The target is a Campylobacter protein of the bactofilin family, whose members form cytoskeletal filaments in bacteria. The sequence used here may represent a single domain.

Target sequence: PTSSSSTETTVINSGSRIEGKFNIASMLQVDGELSRIIHSESIVVIGKNGNLKGEIQADKILVNGYYEGQLEANSLEILAGGVVNGEVSTQKIS

Starting antibody Fv: VH: EVQLVESGGGLVQPGGSLRLSCAASEFTYSPRYDSWVRQAPGKGLEWVSVIYRGGNTKYADSVKGRFTISRDNSKNTLYLQMNSLRAEDTGVYYCARKTFYDSYYWGQGTLVTVSS VL: DIQMTQSPSSLSASVGDRVTITCQASQDDFFEFNWYQQKPGKAPKLLIFDATNLQTGVPSRFSASGSGTDFTFTISSLQPEDIATYYCHQDSLFSSTFGQGTRLEIK

Here is the predicted structure of the unmutated complex.
């Protein structure tokens, strides 16, 4: 799998399948498959074709694809077509 | 150097209240969460409560409704308000902080004794 | 909640012995797994984080392995200063649970 690295956004491209523990300071865009433990100080976006399974902690999480597991954030936004399965702890859901 | 210092422990009668404080020194990384962990005399470690970076909280079943965790970010201080104390709440209370990069810091503990 | 079953509850061994402590989680979930050492009157000290990683400053005789539900902690050659109680610890977003502890003594 190939990961993209930039000064501002980390991208898991479609077709990638990655497992591990991730500490991401900047924005994370998930358009492929990512699993296990994901920690961010910023925004995590699960794109329409993205699939994230595991523990996620971030400031803001936007779900346009599929998420399963345990989620903690200041805000959670579930876009049309987005799916969240599991436990959620957040200050704001929209 | 990063330090966590607990205070506020003491002797209290059953049904009484105590407020524990945990002052944190300067940290390079933001917290992921702050927690209280306690240890009864001669017993193991028991997680009590957690407050997350965003302010959400959780509690062990044994303390729900009686204990309240809070944090004052301007003072970099964590609190545990303990009400309706029972003999089984006796123990050393540690505060702990896990940072964004998963460094995990413990205080030295403060003793709470609940006894008639 | 995830329960941690730590074995044995106590252990007596000679200096130089290989010591093994096991810990079993009640379910396989997404959590971080740690090992702590605690000496009387002191706060717990982190030895192993994220299942296998040795904390900075911890002697190399300490090691750990495991995944899923089964975790093992090893002291390759026991030293007198290793007398302590050892705890396994699972740490997930919504759960933080310690094993009951293993009290280690020198014969």
């Amino acid at each position: 799998p190939t990961s993209s690295s930039s000064t501002e956004t980390t991208v898991i491209n479609s077709g990638s399948r990655i497992e591990g523990k991730f500490n991401i300071a900047s924005m994370l865009q998930v358009d492929g498959e990512l699993s296990r433990i994901i920690h961010s100080e910023s925004i995590v976006v699960i794109g329409k074709n993205g699939n994230l399974k595991g523990e996620i902690q971030a400031d803001k999480i936007l779900v346009n694809g599929y998420y399963e597991g345990q989620l903690e954030a200041n805000s959670l936004e579930i876009l049309a077509g987005g799916v969240v399965n599991g436990e959620v702890s957040t200050q704001k859901i929209s | 150097e990063v330090q966590l210092v607990e205070s506020g422990g003491g002797l209290v009668q059953p049904g009484g209240s105590l407020r524990l404080s945990c002052a944190a020194s300067e940290f390079t990384y933001s917290p992921r969460y702050d927690s209280w962990v306690r240890q009864a005399p001669g017993k193991g470690l028991e997680w009590v409560s957690v407050i997350y970076r965003g302010g959400n909280t959780k509690y062990a079943d044994s303390v729900k409704g009686r204990f309240t965790i809070s944090r004052d970010n301007s003072k970099n201080t964590l609190y545990l308000q303990m009400n309706s104390l029972r003999a089984e709440d006796t123990g050393v209370y540690y505060c702990a902080r896990k940072t964004f990069y998963d460094s995990y810091y413990w205080g030295q503990g403060t003793l709470v004794t609940v006894s008639s | 909640d995830i329960q941690m079953t730590q074995s044995p509850s106590s252990l007596s061994a000679s200096v130089g012995d290989r010591v093994t402590i096991t810990c079993q989680a009640s379910q396989d979930d997404f959590f971080e797994f740690n090992w702590y050492q605690q000496k009387p009157g002191k706060a717990p000290k982190l030895l192993i984080f994220d299942a296998t990683n040795l904390q900075t400053g911890v002697p190399s005789r300490f090691s750990a392995s495991g995944s899923g539900t089964d975790f093992t902690f090893t002291i390759s050659s026991l030293q007198p200063e290793d007398i302590a109680t050892y705890y396994c610890h699972q740490d997930s977003l919504f759960s933080s649970t310690f094993g009951q502890g293993t009290r280690l003594e020198i014969k």

The site spans several β-strands and their adjoining loops. It is largely polar, with acidic target residues (E41, E55, E72, E87) alongside basic ones (K21, R36, K53). Numbering is sequential along each chain, and antibody residues are labelled heavy or light. All structures and binding changes are computed, not measured. Each mutant is built on and compared with the reference, the best design up to that point, which is initially the starting Fv.

Light F31M, in CDR-L1, is predicted to strengthen binding and becomes the reference. The phenylalanine only grazes target I37, and the methionine is just as marginal against target R36. Elsewhere, heavy N56 gains a hydrogen bond to the target A73 backbone, while heavy F100 and D102 lose contacts. These shifts do not clearly explain the gain.

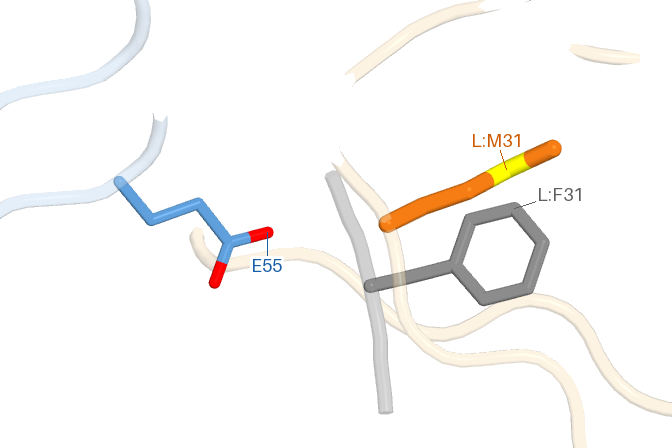
Light F31M near target E55, with the old side chain in gray, the new one in orange and target residues in blue. In every panel, a dashed line is a polar contact in that particular model; the text goes by what most predictions agree on, which may be fewer bonds.

Light F94Y, in CDR-L3, is predicted to weaken binding. The phenylalanine packs against target Q70, L71, E72, E87 and S89. Tyrosine adds hydrogen bonds to the target L71 and S89 backbone but no longer packs on L71 or E72, and light residues 92 to 94 all lose their hydrogen bonds to target Q70. Accommodating the hydroxyl may unsettle the loop.

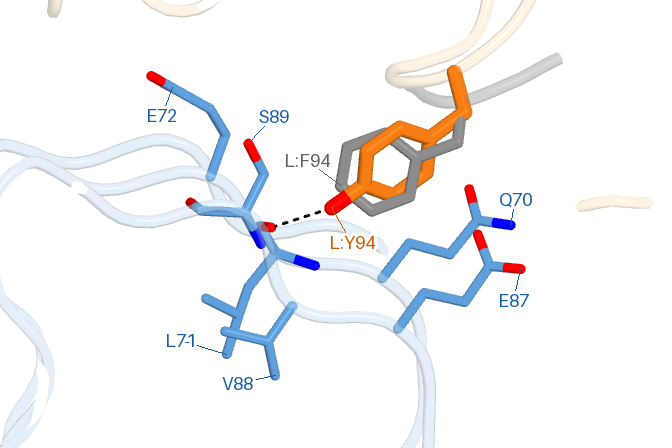
Light F94Y with target Q70, L71, E72, E87, V88 and S89.

Heavy S30N/R32K combined with light F94P is predicted to destabilize the complex. In CDR-H1, heavy N30 gains a hydrogen bond to target E41, while heavy K32 contacts target H39 and Q57 but lacks the arginine's salt bridge to target E55. Light P94 retains packing only on target Q70. That smaller footprint is a plausible cost, although the three effects cannot be separated.

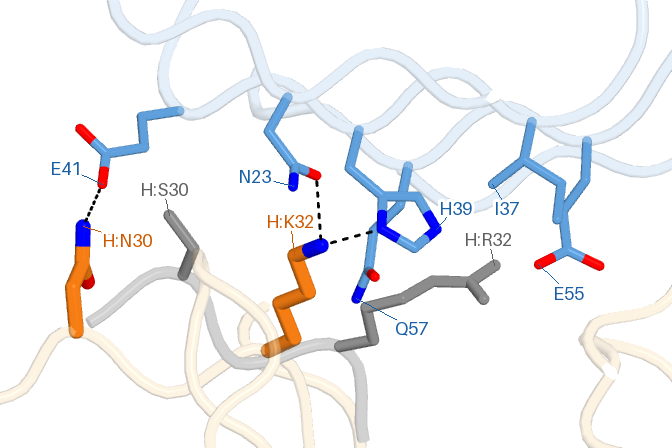
Heavy R32K and S30N with target N23, I37, H39, E41, E55 and Q57.

Heavy S30D/Y52M/R53T is predicted to impair binding. Heavy D30 loses the serine's faint contact with target E41. In CDR-H2, heavy M52 packs on target E72 as the tyrosine does, and heavy T53, like the arginine, only brushes the surface. Adding a negative charge and removing a positive one may be unfavorable near this acidic region.

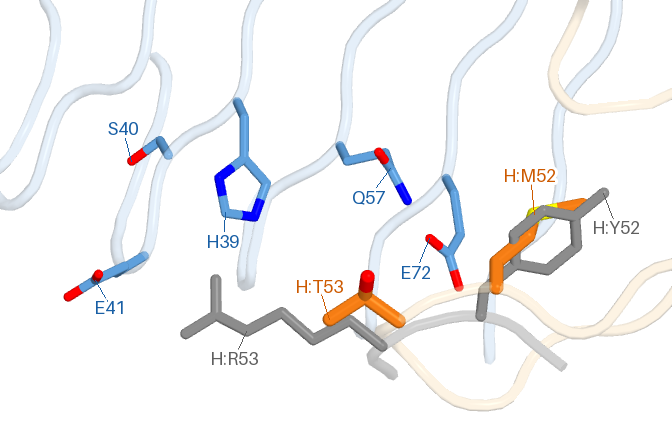
Heavy Y52M and R53T with target H39, S40, E41, Q57 and E72.

Heavy Y101M together with light E32L/L93Q is predicted to destabilize the complex severely. In the reference, heavy Y101 lightly touches target N23, and light E32 forms a salt bridge with target K21 and packs on I37. Light L93 packs on target E55, Q57, Q70 and E72, with backbone hydrogen bonds to E55 and Q70. The mutant cannot be placed reliably on the target, and no single mutation can be blamed.

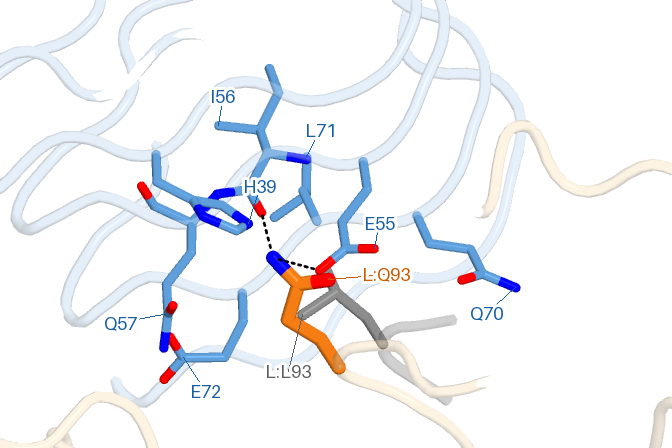
Light L93Q with target H39, E55, I56, Q57, Q70, L71 and E72.

Light L93K alone is also predicted to weaken binding sharply, again leaving the bound orientation uncertain. A lysine might seem to suit the nearby target E55 and E72, but glutamate and glutamine side chains also offer aliphatic stems for packing. The branched, nonpolar leucine probably fits among these stems better than a long, charged side chain.

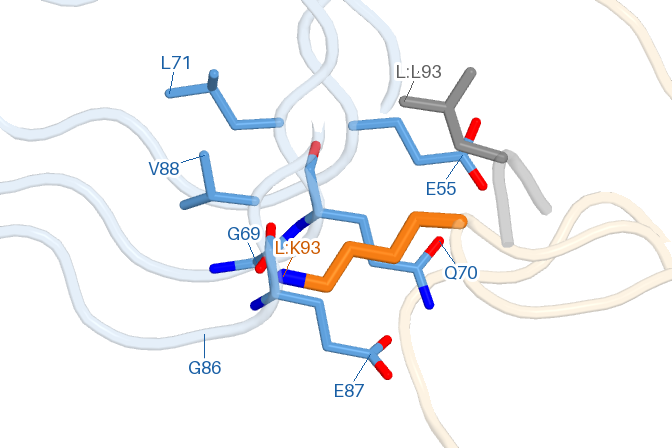
Light L93K, laid onto the reference pose, with target E55, G69, Q70, L71, G86, E87 and V88.

Predicted binding is impaired by light D50T, in CDR-L2. The aspartate forms a salt bridge with target R36, whereas the neutral threonine merely skims target K21. Light residues 92 to 94 also lose their hydrogen bonds to target Q70. The result suggests that an acidic partner for target R36 is useful.

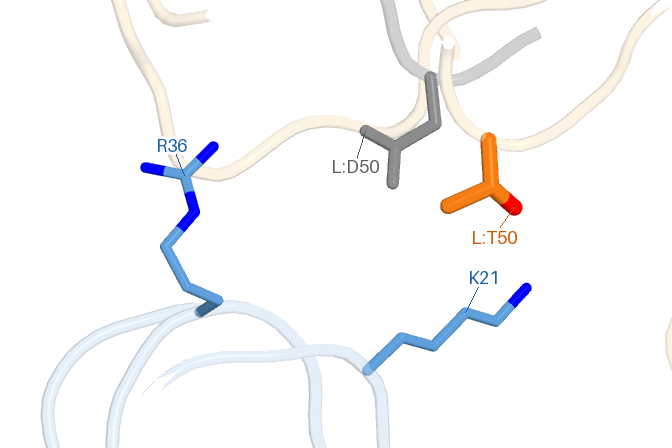
Light D50T with target K21 and R36.

Heavy G54S with light M31Y/F94L is predicted to stabilize the complex, and all three mutations are carried into the new reference. Heavy S54 exchanges the glycine's backbone hydrogen bond to target Q91 for a hydrogen bond to target E72 and packing on N74. Light Y31 stays peripheral, near target R36 and I37, and light L94 packs only on target Q70 and E87. Heavy F100 regains target I24, while heavy R32 loses its salt bridge to target E55. The serine's contacts are a possible source of the gain, but its contribution is not isolated.

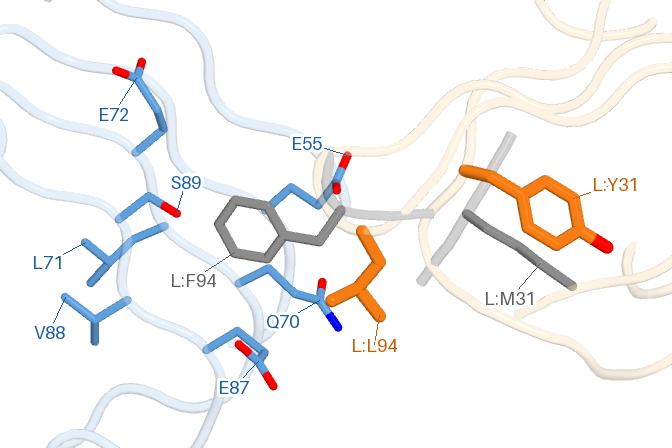
Light F94L and M31Y with target E55, Q70, L71, E72, E87, V88 and S89.

Heavy R53K/F100E plus light F33L is predicted to weaken binding. In CDR-H3, heavy F100 packs on target N23, I24, H39, S40 and E41, and the glutamate gives up this packing while placing a like charge beside E41. Heavy K53 also loses the salt bridge that the arginine makes with target E41 in this reference. Light residue 33 has no stable contact in either form. Both heavy-chain mutations could contribute to the loss.

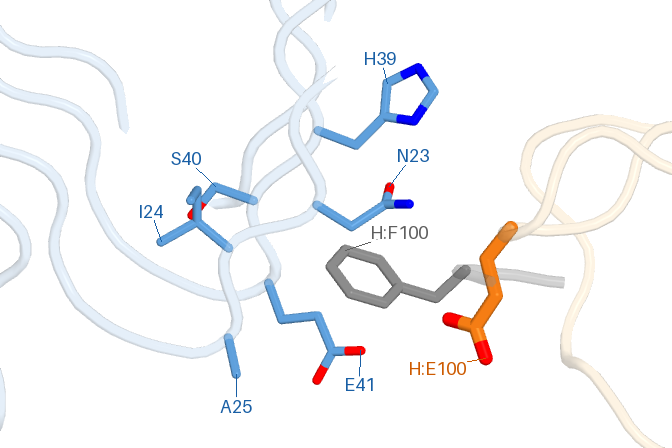
Heavy F100E with target N23, I24, A25, H39, S40 and E41.

Light Y31H is predicted to destabilize the complex. The tyrosine's glancing contacts with target R36 and I37 disappear, as does the packing of heavy N56 on target E72 and of heavy F100 on target I24. With so little direct contact at stake, the effect may be indirect.

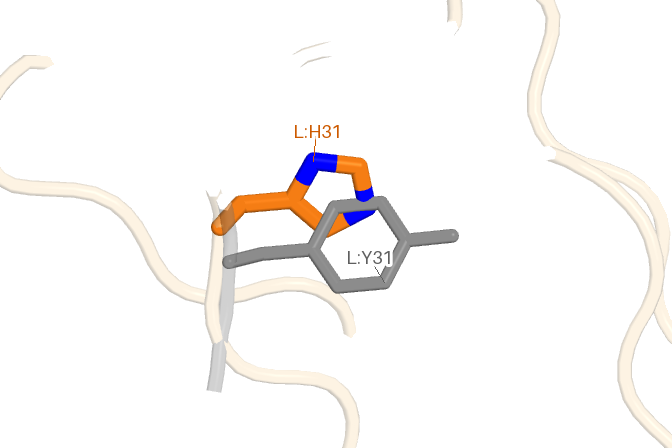
Light Y31H, with no target residue close enough to be drawn.

Light Y31L, at the same position, is predicted to impair binding. The leucine keeps a faint contact with target I37 but not with R36, and no other contacts change. Tyrosine is thus preferred to both histidine and leucine, for reasons the contacts leave unclear.

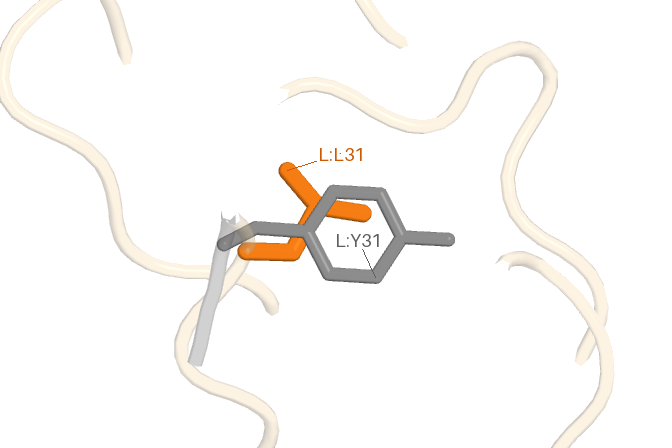
Light Y31L, with no target residue near enough to appear.

For heavy F100D, the prediction is weakened binding. The aspartate loses all of the ring's packing and brings a negative charge close to target E41, as the glutamate does. A new salt bridge between heavy K58 and target E87 does not compensate. Lost packing and charge repulsion probably both matter.

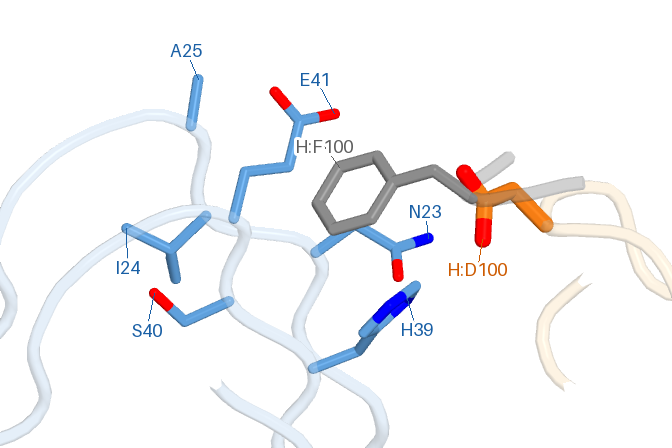
Heavy F100D with target N23, I24, A25, H39, S40 and E41.

Heavy F100I is predicted to destabilize the complex. Isoleucine introduces no charge, yet it packs only on target E41 and leaves N23, I24, H39 and S40 uncovered. Hydrophobicity alone therefore seems insufficient, and the broad aromatic ring is probably what allows one residue to span this patch.

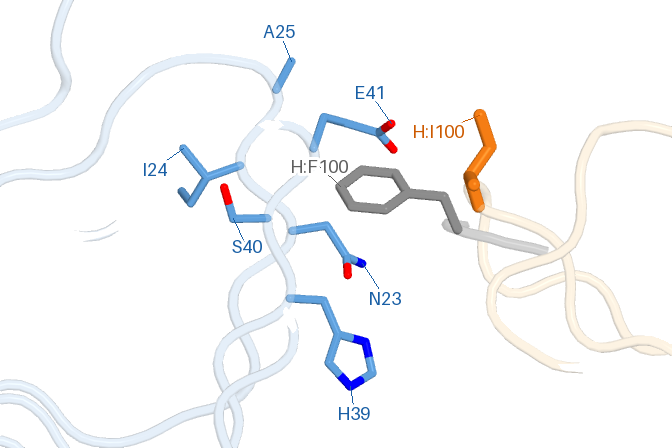
Heavy F100I with target N23, I24, A25, H39, S40 and E41.

Light L93P is predicted to impair binding greatly. In this reference, the leucine packs on target E55, Q70, L71 and E72 and makes a backbone hydrogen bond to E55. No dependable binding mode emerges for the mutant. Proline lacks both the reach of leucine and an amide hydrogen, and it may also distort CDR-L3.

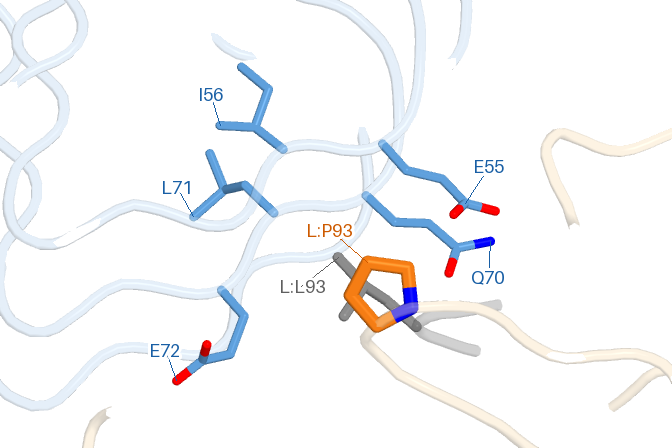
Light L93P with target E55, I56, Q70, L71 and E72.

Heavy G55R, in CDR-H2, is predicted to leave binding essentially unchanged, and the reference is retained. Glycine and arginine both make only passing contact with target Q91. The large side chain probably points into solvent, where it adds little and costs little.

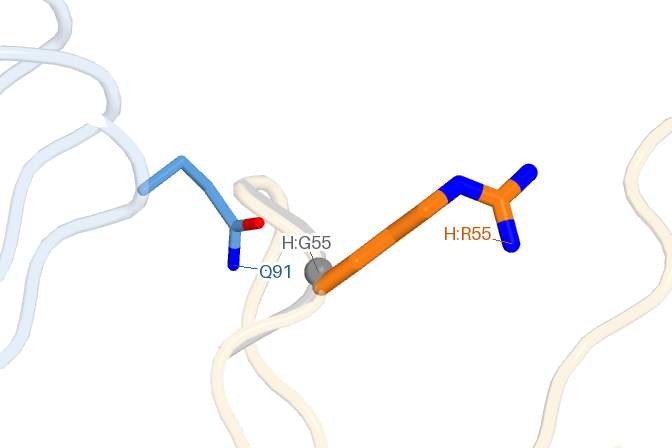
Heavy G55R with target Q91.

Light S92K has no appreciable predicted effect on binding and is not carried forward. The serine grazes target E55, while the lysine packs on target Q70 and forms no salt bridge with E55. Neighboring light L93 loses its packing on target Q70 and gains it on Q57, so contacts appear to be mostly redistributed.

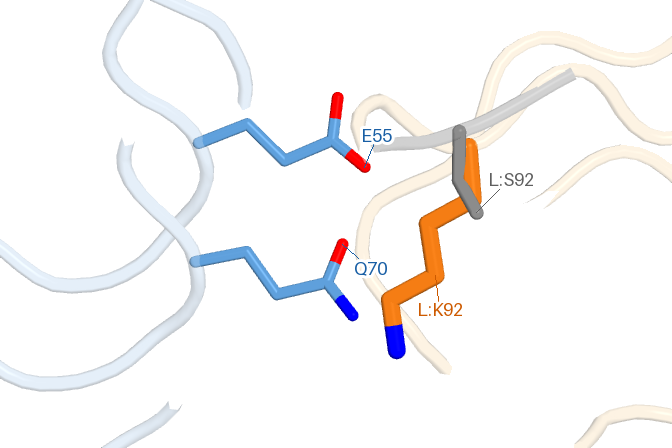
Light S92K with target E55 and Q70.

Heavy R32L is predicted to strengthen binding and becomes the reference. The arginine packs on and hydrogen bonds to target H39 and Q57, but in the preceding reference it has no salt bridge and lies near the like charge of target K21. Leucine keeps the packing and drops both the hydrogen bonds and the charge. Heavy R53 also gains a salt bridge to target D59, and light E32 and L93 gain packing on target I37 and Q57, respectively. Relief of repulsion and a lower desolvation cost may outweigh the lost hydrogen bonds.

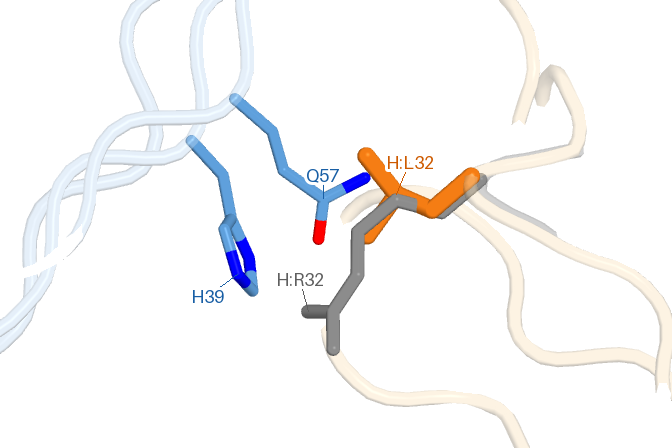
Heavy R32L with target H39 and Q57.

The best design overall carries heavy R32L/G54S and light F31Y/F94L. It is predicted to bind much more strongly than the starting Fv, with moderate confidence in the modelled interface.

Final sequence: VH: EVQLVESGGGLVQPGGSLRLSCAASEFTYSPLYDSWVRQAPGKGLEWVSVIYRSGNTKYADSVKGRFTISRDNSKNTLYLQMNSLRAEDTGVYYCARKTFYDSYYWGQGTLVTVSS VL: DIQMTQSPSSLSASVGDRVTITCQASQDDFYEFNWYQQKPGKAPKLLIFDATNLQTGVPSRFSASGSGTDFTFTISSLQPEDIATYYCHQDSLLSSTFGQGTRLEIK

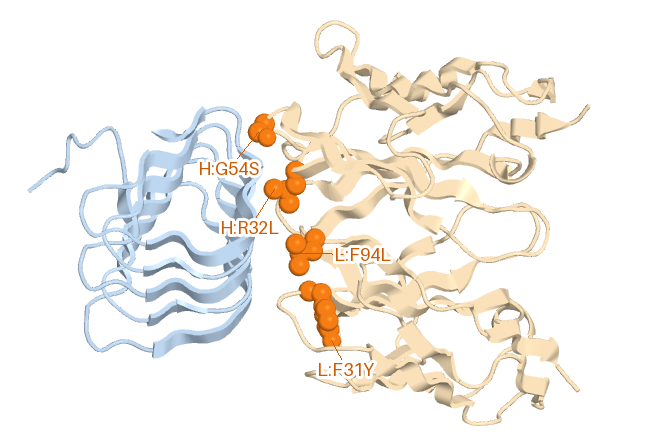
The final complex, with the target in pale blue, the antibody in pale orange and side chains that differ from the start as orange spheres.

The predictions favor nonpolar side chains of the appropriate shape laid against this polar surface. Leucine at light 93, among target E55, Q57, Q70, L71 and E72, appears the most sensitive to replacement. Heavy 100 favors phenylalanine across target N23, I24 and H39 to E41, and heavy 32 favors leucine over arginine against target H39 and Q57. Light 94 accommodates phenylalanine or leucine, and light 31 prefers tyrosine to histidine or leucine.

Around this packing, the predictions favor matched charges, most directly an aspartate at light 50 opposite target R36. The best model also pairs light E32 and heavy D102 with target K21 and heavy R53 with target D59, while heavy S54 and N56 hydrogen bond to target E72, although none of these is tested alone. Added positive charge at heavy 55 or light 92 brings no predicted benefit. The substitutions to avoid are lysine or proline at light 93, acidic or smaller aliphatic residues at heavy 100, tyrosine at light 94, and removal of the acid facing target R36.